# Side-chain replacements in a minibinder against a DUF11 domain-containing protein

The target is a DUF11 domain-containing protein from *Deinococcus radiodurans*.

Target sequence: MFPGGTTVKTHLTLTALALTSVSFAAQAAPAATSPIKLSGATYSVAQVTENGKTTERLVDASGKGALPGSLLQMTQKVQNVSARSVNGLRLNMRVDPATIYQSATCDAAKTNTLFSIDSGKTFSANPTKTVTVTENGKATQRTVPASPSEYTNVRWELPSLAASQTVNCNLRVRVK

Starting binder sequence: DIYDIWPGEPLKIKVISKTPLSDDEVKSSLLDNLGIDKEKVIVEKSEYNEKKGVYEYTTIVLN

Predicted starting complex, target first:
């Protein structure tokens, strides 16, 4: 119960919201659930040009069909809802087969981004595939980089997520 | 521990131990360290990783 003083320094008193305190002691926390809370959103990405500068506008596209050629952004918000730091997180997202991978970003420091071409069975920063090439009339197999159009999944490796920290990771895809 | 997140699927946590643990001991570790109730945890797989010299327990946390 922070407020209740006669101090006129009210500028920050409202930050003590939702803690009718009674405080912690007040009620034993219910049985705990997962330490990670997820929420997702899908946007259509539109280009807006003003004064010769092009910017992007995100328009909610959840539950809507998209036209071929549209650029979509799937945002996954990840929150550590525990009182402890969580280390060693892997956030995985599917690249819908009706789309082609464009980009992946995450607003957490030191995030590694990996890709799968086998529906999430293996991940690599630079996935490869085996192709057959003909040399002097003889078929041989070679390992070559996979095209981003073959990506089936994206993985972000987050080294840590502090107590109560939230991060947003964004997958952009283009509809085929 | 490794937290493997697939949106729309239950959270997977890999618990690592130098000694073998029973299912109940694995669940107790998650309760003690993360506050996750034992009834919310399924121990899906247990393996000994010879390269690392540790036991690895894959668990699923139910919603």
């Amino acid at each position: 119960m922070f407020p209740g003083g006669t101090t006129v320094k009210t500028h920050l008193t409202l930050t003590a919201l939702a803690l009718t305190s009674v405080s912690f002691a007040a009620q034993a926390a219910p049985a705990a659930t997962s330490p990670i809370k997820l929420s997702g959103a899908t946007y259509s990405v539109a280009q807006v040009t003003e004064n010769g500068k092009t910017t992007e506008r995100l328009v909610d596209a959840s539950g809507k069909g998209a036209l071929p050629g549209s650029l979509l952004q799937m945002t996954q918000k990840v929150q550590n809802v525990s009182a402890r730091s969580v280390n060693g997180l892997r956030l995985n997202m599917r690249v819908d087969p009706a789309t082609i991978y464009q980009s992946a970003t995450c607003d957490a420091a030191k995030t590694n981004t990996l890709f799968s071409i086998d529906s999430g069975k293996t991940f690599s920063a630079n996935p490869t595939k085996t192709v057959t090439v003909t040399e002097n009339g003889k078929a041989t197999q070679r390992t070559v980089p996979a095209s981003p159009s073959e990506y089936t999944n994206v993985r972000w490796e987050l080294p840590s997520l502090a107590a109560s920290q939230t991060v947003n990771c964004n997958l952009r895809v283009r509809v085929k | 521990d490794i937290y493997d997140i697939w949106p729309g699927e239950p959270l997977k946590i890999k618990v690592i131990s130098k000694t073998p643990l029973s299912d109940d001991e694995v669940k107790s570790s998650l309760l003690d360290n993360l506050g996750i109730d034992k009834e919310k945890v399924i121990v899906e797989k247990s393996e000994y990783n010879e390269k690392k010299g540790v036991y690895e327990y894959t668990t699923i946390v139910l919603n």

All structures and changes in binding described here come from computation, not from measurement.

## The first binder strand and the neighbouring loops

Step 1 combines Y3E, D4Q and I36L in the binder, and predicted affinity decreases sharply. Originally, binder Y3 pairs its backbone with target G88 and R90 and rests against V86, N87 and L89. Binder D4 hydrogen-bonds to target N92, while binder I36 only grazes a target loop. The variant cannot be placed reliably. Trading an aromatic ring for a charge beside nonpolar residues may be responsible, although the replacements are not separated.

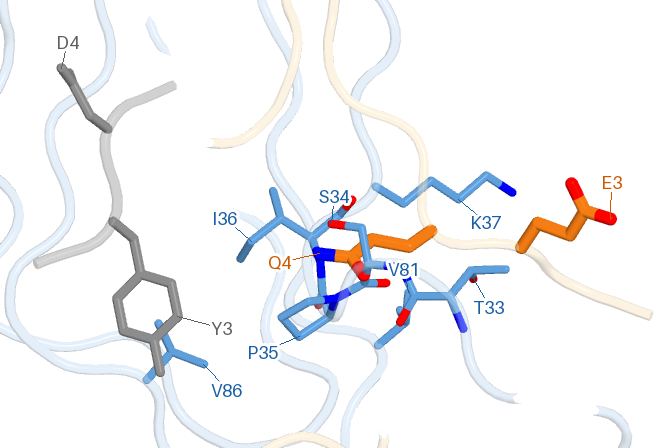
Y3E and D4Q overlaid on the earlier pose, with old side chains gray, new ones orange and target residues, including P35, I36 and V86, blue. The close-ups each come from a single predicted structure, whose polar contacts are dashed; some don't hold up in repeat predictions, and the text doesn't count them.

Step 2, with D1A, I5E and D37E, greatly underperforms the starting design in silico. Binder D1 and D37 are peripheral loop residues, whereas I5, on the first strand, sits among target I36, L38, L89 and L91. No dependable complex emerges, plausibly because burying a carboxylate in this hydrophobic patch is costly.

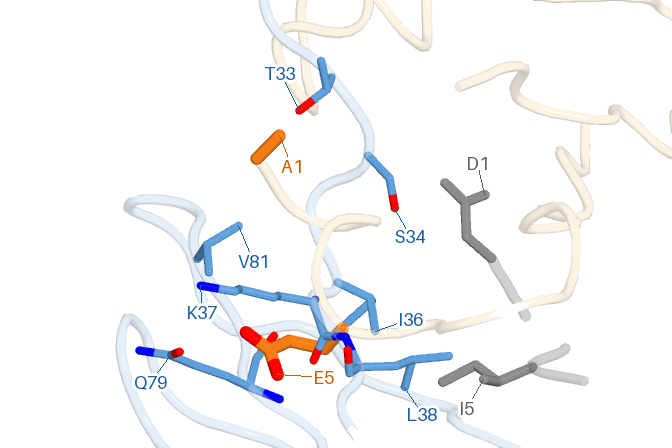
I5E and D1A overlaid on the earlier pose, with target I36, K37 and L38 among the residues drawn.

In step 3, L11F alone makes predicted binding much weaker. Binder L11, in the loop after the first strand, lies against target P35 and I36, and with phenylalanine the binder's placement becomes uncertain. Both side chains are hydrophobic, which suggests that size or shape matters here. The starting design remains the incumbent, the best design so far.

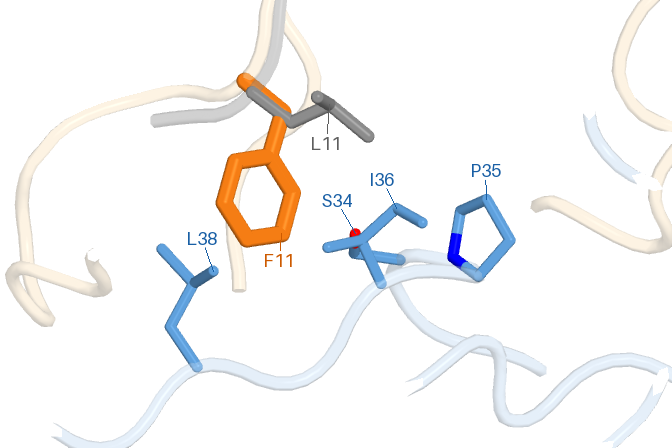
L11F overlaid on the earlier pose beside target S34, P35, I36 and L38.

## The two faces of the paired strand

Step 4 introduces D4E, and predicted affinity increases. Where the aspartate hydrogen-bonds to target N92, the glutamate lies along target R90 and R155 and forms salt bridges with them. Its extra methylene probably brings the charge within reach of the arginines. The binder also shifts: its D32 gains a backbone hydrogen bond with target R84, while its Y3 leaves target V86 and N87 and its I5 leaves target I36. D4E is carried forward.

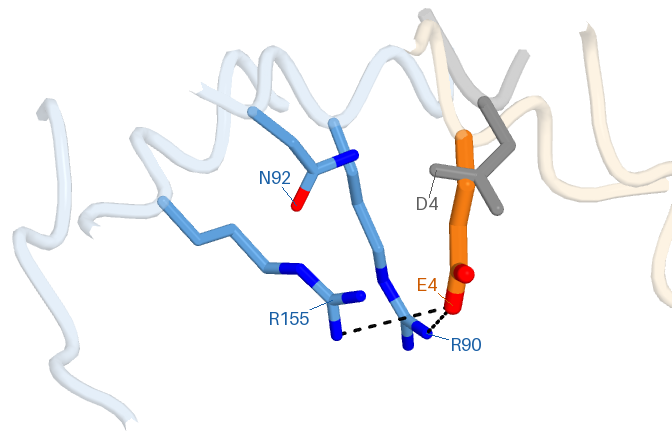
D4E with target R90, N92 and R155.

Step 5 pairs I2V with I5V and is expected to reduce affinity. Binder position 2 still touches target R90. Binder V5 keeps the backbone pairing with target R90 and N92 but no longer reaches L38, and binder P7 parts from target L91. Less complete filling of the hydrophobic patch is a likely cause, though I2V may contribute.

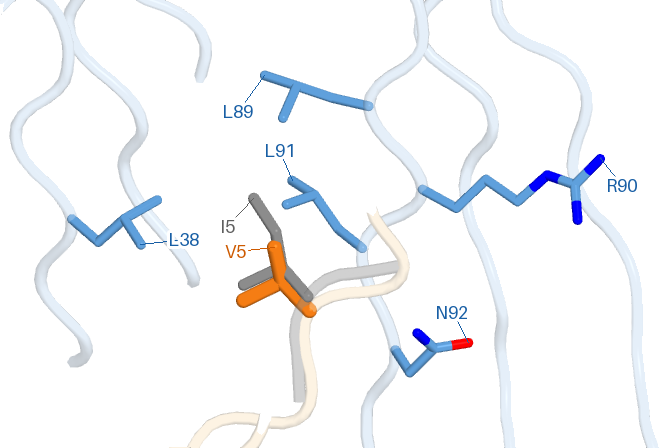
I5V with target L38, L89, R90, L91 and N92.

With W6H, P7S and D32Q in step 6, predicted binding is weaker. Binder W6 spans target N92, G120 and F123, of which the smaller histidine retains only N92. Binder P7 rests against target Q76 and L91, whereas serine offers just a hydrogen bond to Q76. Position 32 keeps its backbone bond to target R84, but binder I5 loses one to N92. The new polar contact apparently fails to offset these losses.

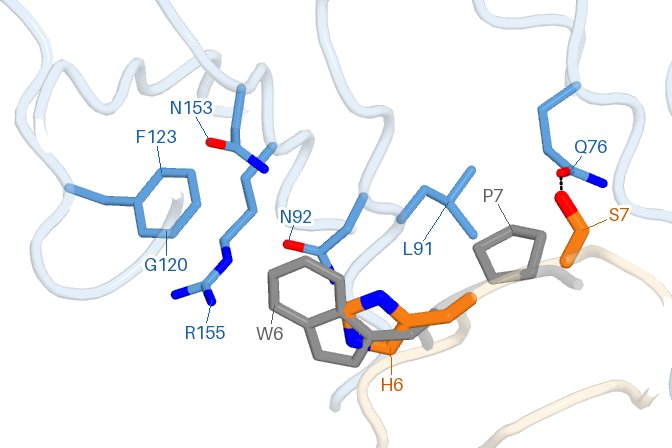
W6H and P7S with target residues including Q76, L91, N92 and F123.

Step 7 makes the replacement E4W, which underperforms the incumbent in silico by a wide margin. Tryptophan cannot reproduce the glutamate's salt bridges with target R90 and R155, and the variant has no reliable placement. Aromatic rings can stack on arginine, but this site seems to prefer a flexible acid.

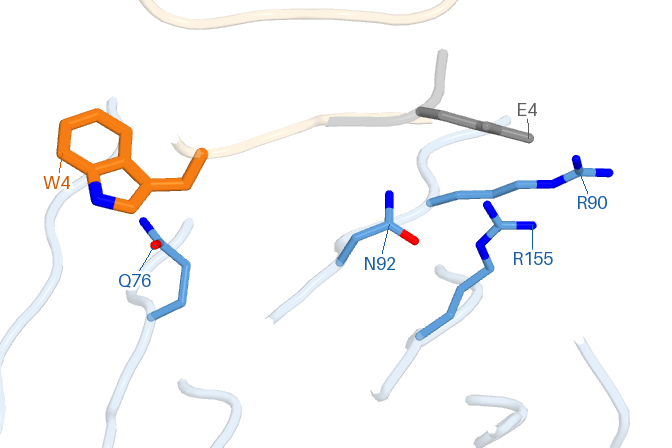
E4W overlaid on the earlier pose, with target Q76, R90, N92 and R155.

## The outer surface and the centre of the interface

Step 8 brings together E39S, K52E and T58Y, and the variant outperforms the incumbent in silico. Binder positions 39 and 52 lie in loops and position 58 on the fourth strand, and none touches the target consistently before or after. The contacts therefore do not explain the gain, which might arise from the binder's own fold or charge distribution. All three replacements are kept.

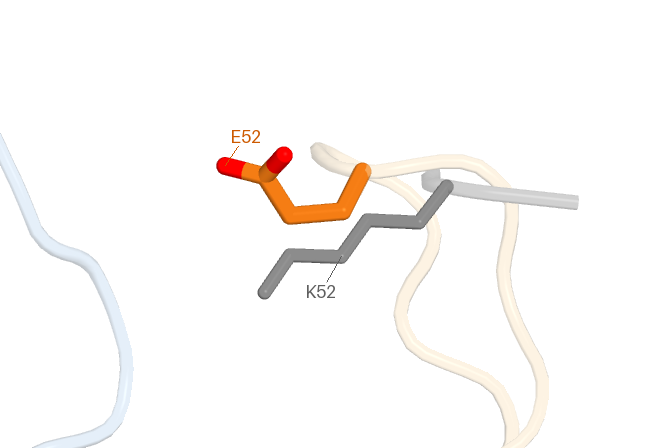
K52E on the binder, with no target residue near enough to be drawn.

In step 9, E4D and L11F together cause a large decrease in predicted affinity. In the new incumbent, binder E4 forms a salt bridge with target R155 and a hydrogen bond with N92, and binder L11 leans on target L38. The variant yields no trustworthy complex. Either replacement could contribute, since one reverses step 4 and the other repeats step 3.

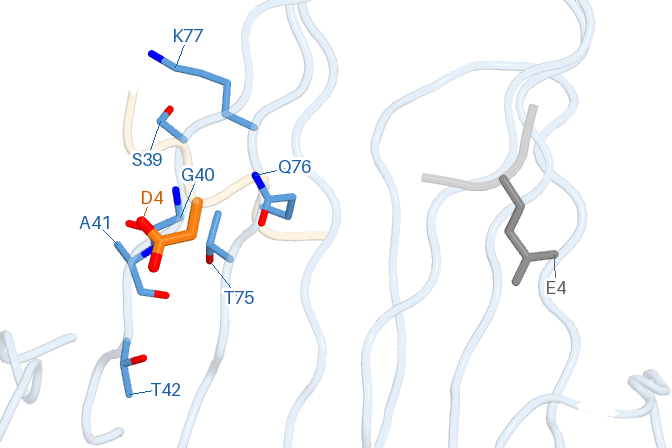
E4D overlaid on the earlier pose, with target residues including S39, G40 and Q76.

Step 10 applies I5A and L34Y, and predicted binding is far weaker. Alanine preserves the backbone pairing but gives up the isoleucine's contacts with target L38 and L91. On the binder's helix, Y34 settles against target P35, which leucine only brushes. As the binder shifts, its Y3 regains target V86 and N87, and its P7 takes over from L11 at target L38. These additions seem a poor exchange for the side chain at position 5.

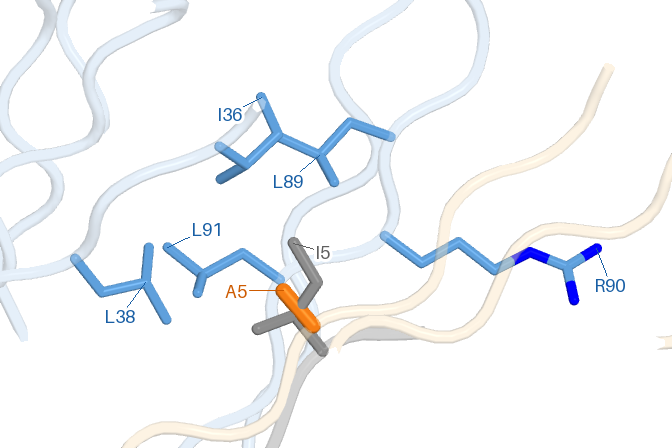
I5A with target I36, L38, L89, R90 and L91.

## The end of the first strand and the helix

Step 11 consists of W6F alone and is expected to reduce affinity substantially. Binder W6 touches target N92 and G120 in the incumbent, while phenylalanine reaches only N92. The smaller ring covers less of the target, but this is a modest difference for so large an effect.

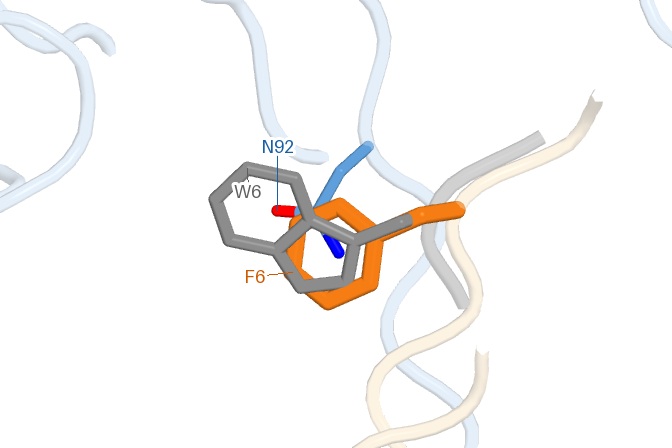
W6F beside target N92, with the old binder overlaid on the new pose.

Step 12 combines W6F with L31N, and predicted affinity increases over the incumbent. Binder F6 again touches only target N92, and helix position 31 has no persistent target contact as either residue. Binder K14 now approaches target R155, a pairing of like charges that would ordinarily be unfavourable. Only L31N separates this variant from the previous one, so it may act indirectly, but the contacts do not explain the reversal. Losing G120 evidently need not be costly. Both replacements enter the incumbent.

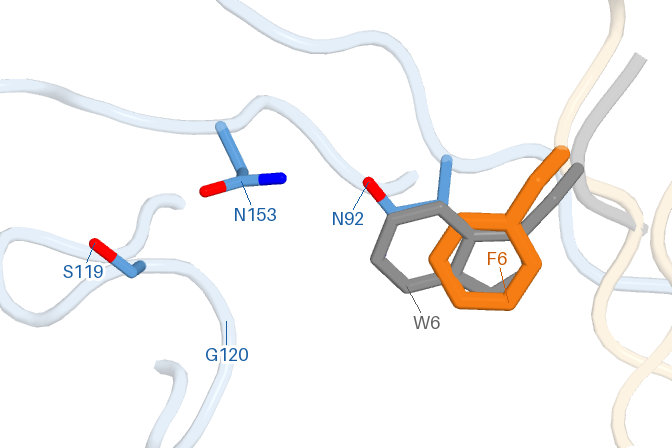
W6F with target N92, S119, G120 and N153.

## The hydrophobic patch and the adjacent arginines

In step 13, the variant with I5L, F6N and G35L markedly underperforms in silico. Binder L5 touches target I36, L89 and R90 as well as L38 and L91, binder N6 hydrogen-bonds to target N92, and binder L35 makes no lasting contact. The pose moves, drawing binder L11 from target L38 to P35 and loosening the fit of binder E4 against target N92. A wider set of contacts thus need not mean stronger predicted binding.

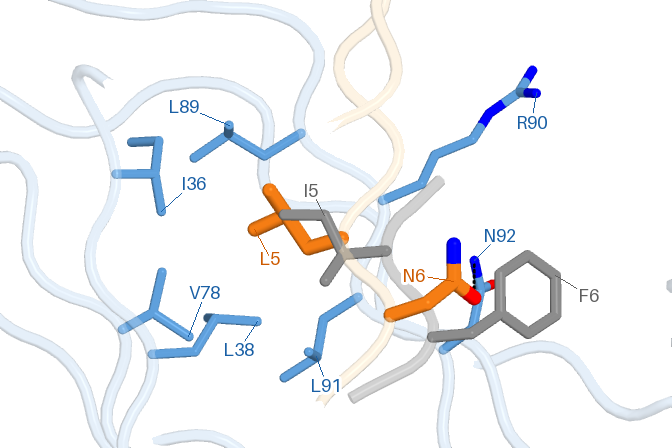
I5L and F6N with target residues including I36, L38, L91 and N92.

Step 14 introduces I2L and E4S, and predicted affinity falls steeply. Serine keeps none of the glutamate's contacts with target R90, N92 and R155. The binder adopts a different pose, in which its position 2 leaves target R90 for I36, V86 and L89. E4 may help hold the strand in register, although I2L could also drive the rearrangement.

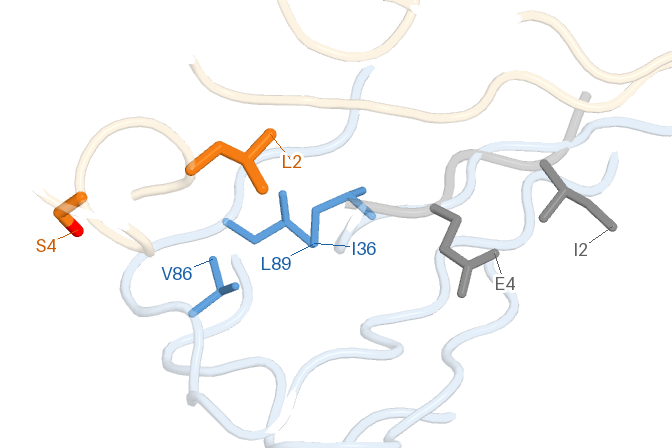
E4S and I2L with target I36, V86 and L89, the old binder overlaid on the new pose.

Step 15 makes I5L on its own, and predicted binding is much weaker. Leucine retains the backbone pairing and the contact with target L38 but loses L91. In the shifted pose, binder E4 exchanges target N92 for a salt bridge with R90. Leucine does reach L91 in step 13, which also fares poorly, so the better inference is that the β-branched shape of isoleucine seats this strand more suitably.

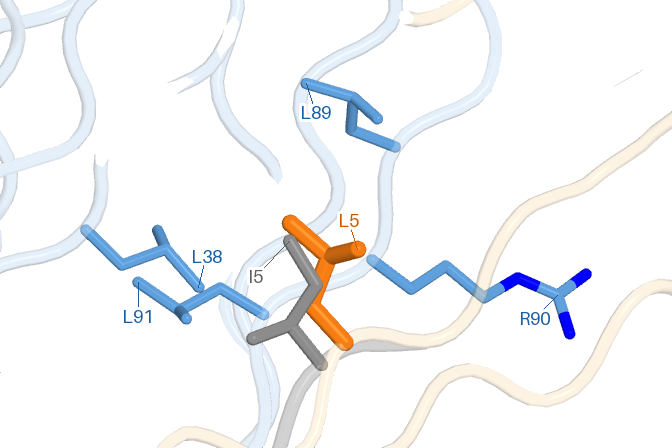
I5L with target L38, L89, R90 and L91.

Step 16, comprising I5D, D32W and G35W, is expected to reduce affinity severely. It puts a charge where binder I5 meets target L38 and L91, and adds bulky rings near target R84 and the T33 to P35 loop. No credible arrangement is found. The result echoes step 2, though the tryptophans may share responsibility with the acid.

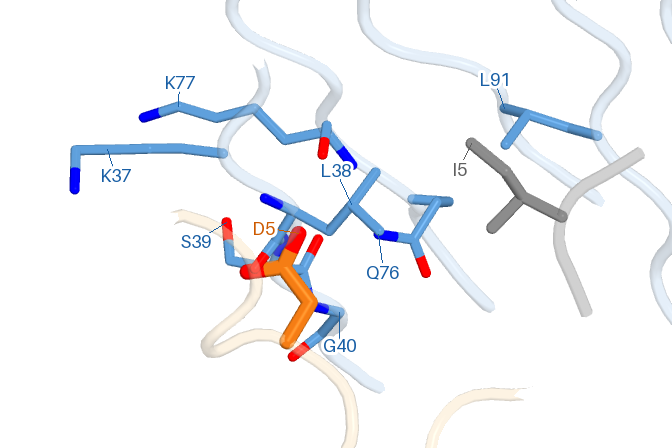
I5D overlaid on the earlier pose, with target residues including L38, Q76 and L91.

In step 17, L11I greatly underperforms the incumbent in silico. Both isomers touch target L38, and the visible differences lie elsewhere: binder E4 trades target N92 for a salt bridge with R90, and binder K14 moves away from target R155. The same pattern appears in step 15, suggesting that altered branching near L38 disturbs the strand, but the contacts account only partly for the size of the loss.

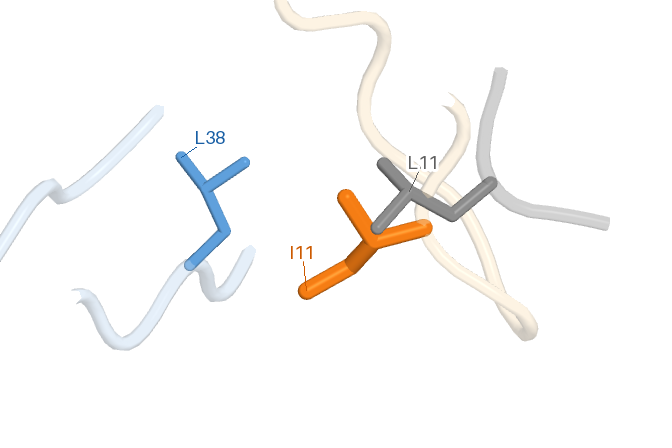
L11I beside target L38.

## The interface as a whole

The best design is the incumbent from step 12, which carries D4E, W6F, L31N, E39S, K52E and T58Y. Its predicted binding is far stronger than that of the starting design, and its interface is modelled with confidence.

Final binder sequence: DIYEIFPGEPLKIKVISKTPLSDDEVKSSLNDNLGIDKSKVIVEKSEYNEKEGVYEYYTIVLN

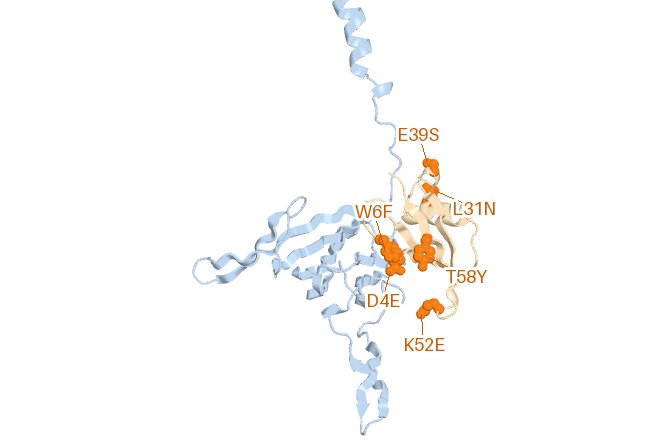
The final complex, with the target pale blue, the binder pale orange and side chains that differ from the start as orange spheres.

The predictions favour a binder strand whose positions 3 and 5 pair with the backbone of target G88, R90 and N92. On one face, they prefer isoleucine at position 5 against target L38 and L91, supported by leucine at position 11. On the other, they prefer glutamate at position 4, long enough to reach target R155 while touching R90 and N92. Binder I2, Y3 and P7 add contacts with target R90, L89 and Q76, respectively, although none is varied alone. Position 6 is best served by an aromatic ring near target N92, with phenylalanine favoured only alongside N31, and residues away from the interface can also matter.

The predictions disfavour shortening or neutralising the acid at binder position 4, and designs with small or acidic residues at position 5 all underperform, though always with other replacements present. Even leucine at position 5, or isoleucine or phenylalanine at position 11, sharply lowers predicted affinity. In these models, the target's hydrophobic patch selects for side-chain shape as well as nonpolar character.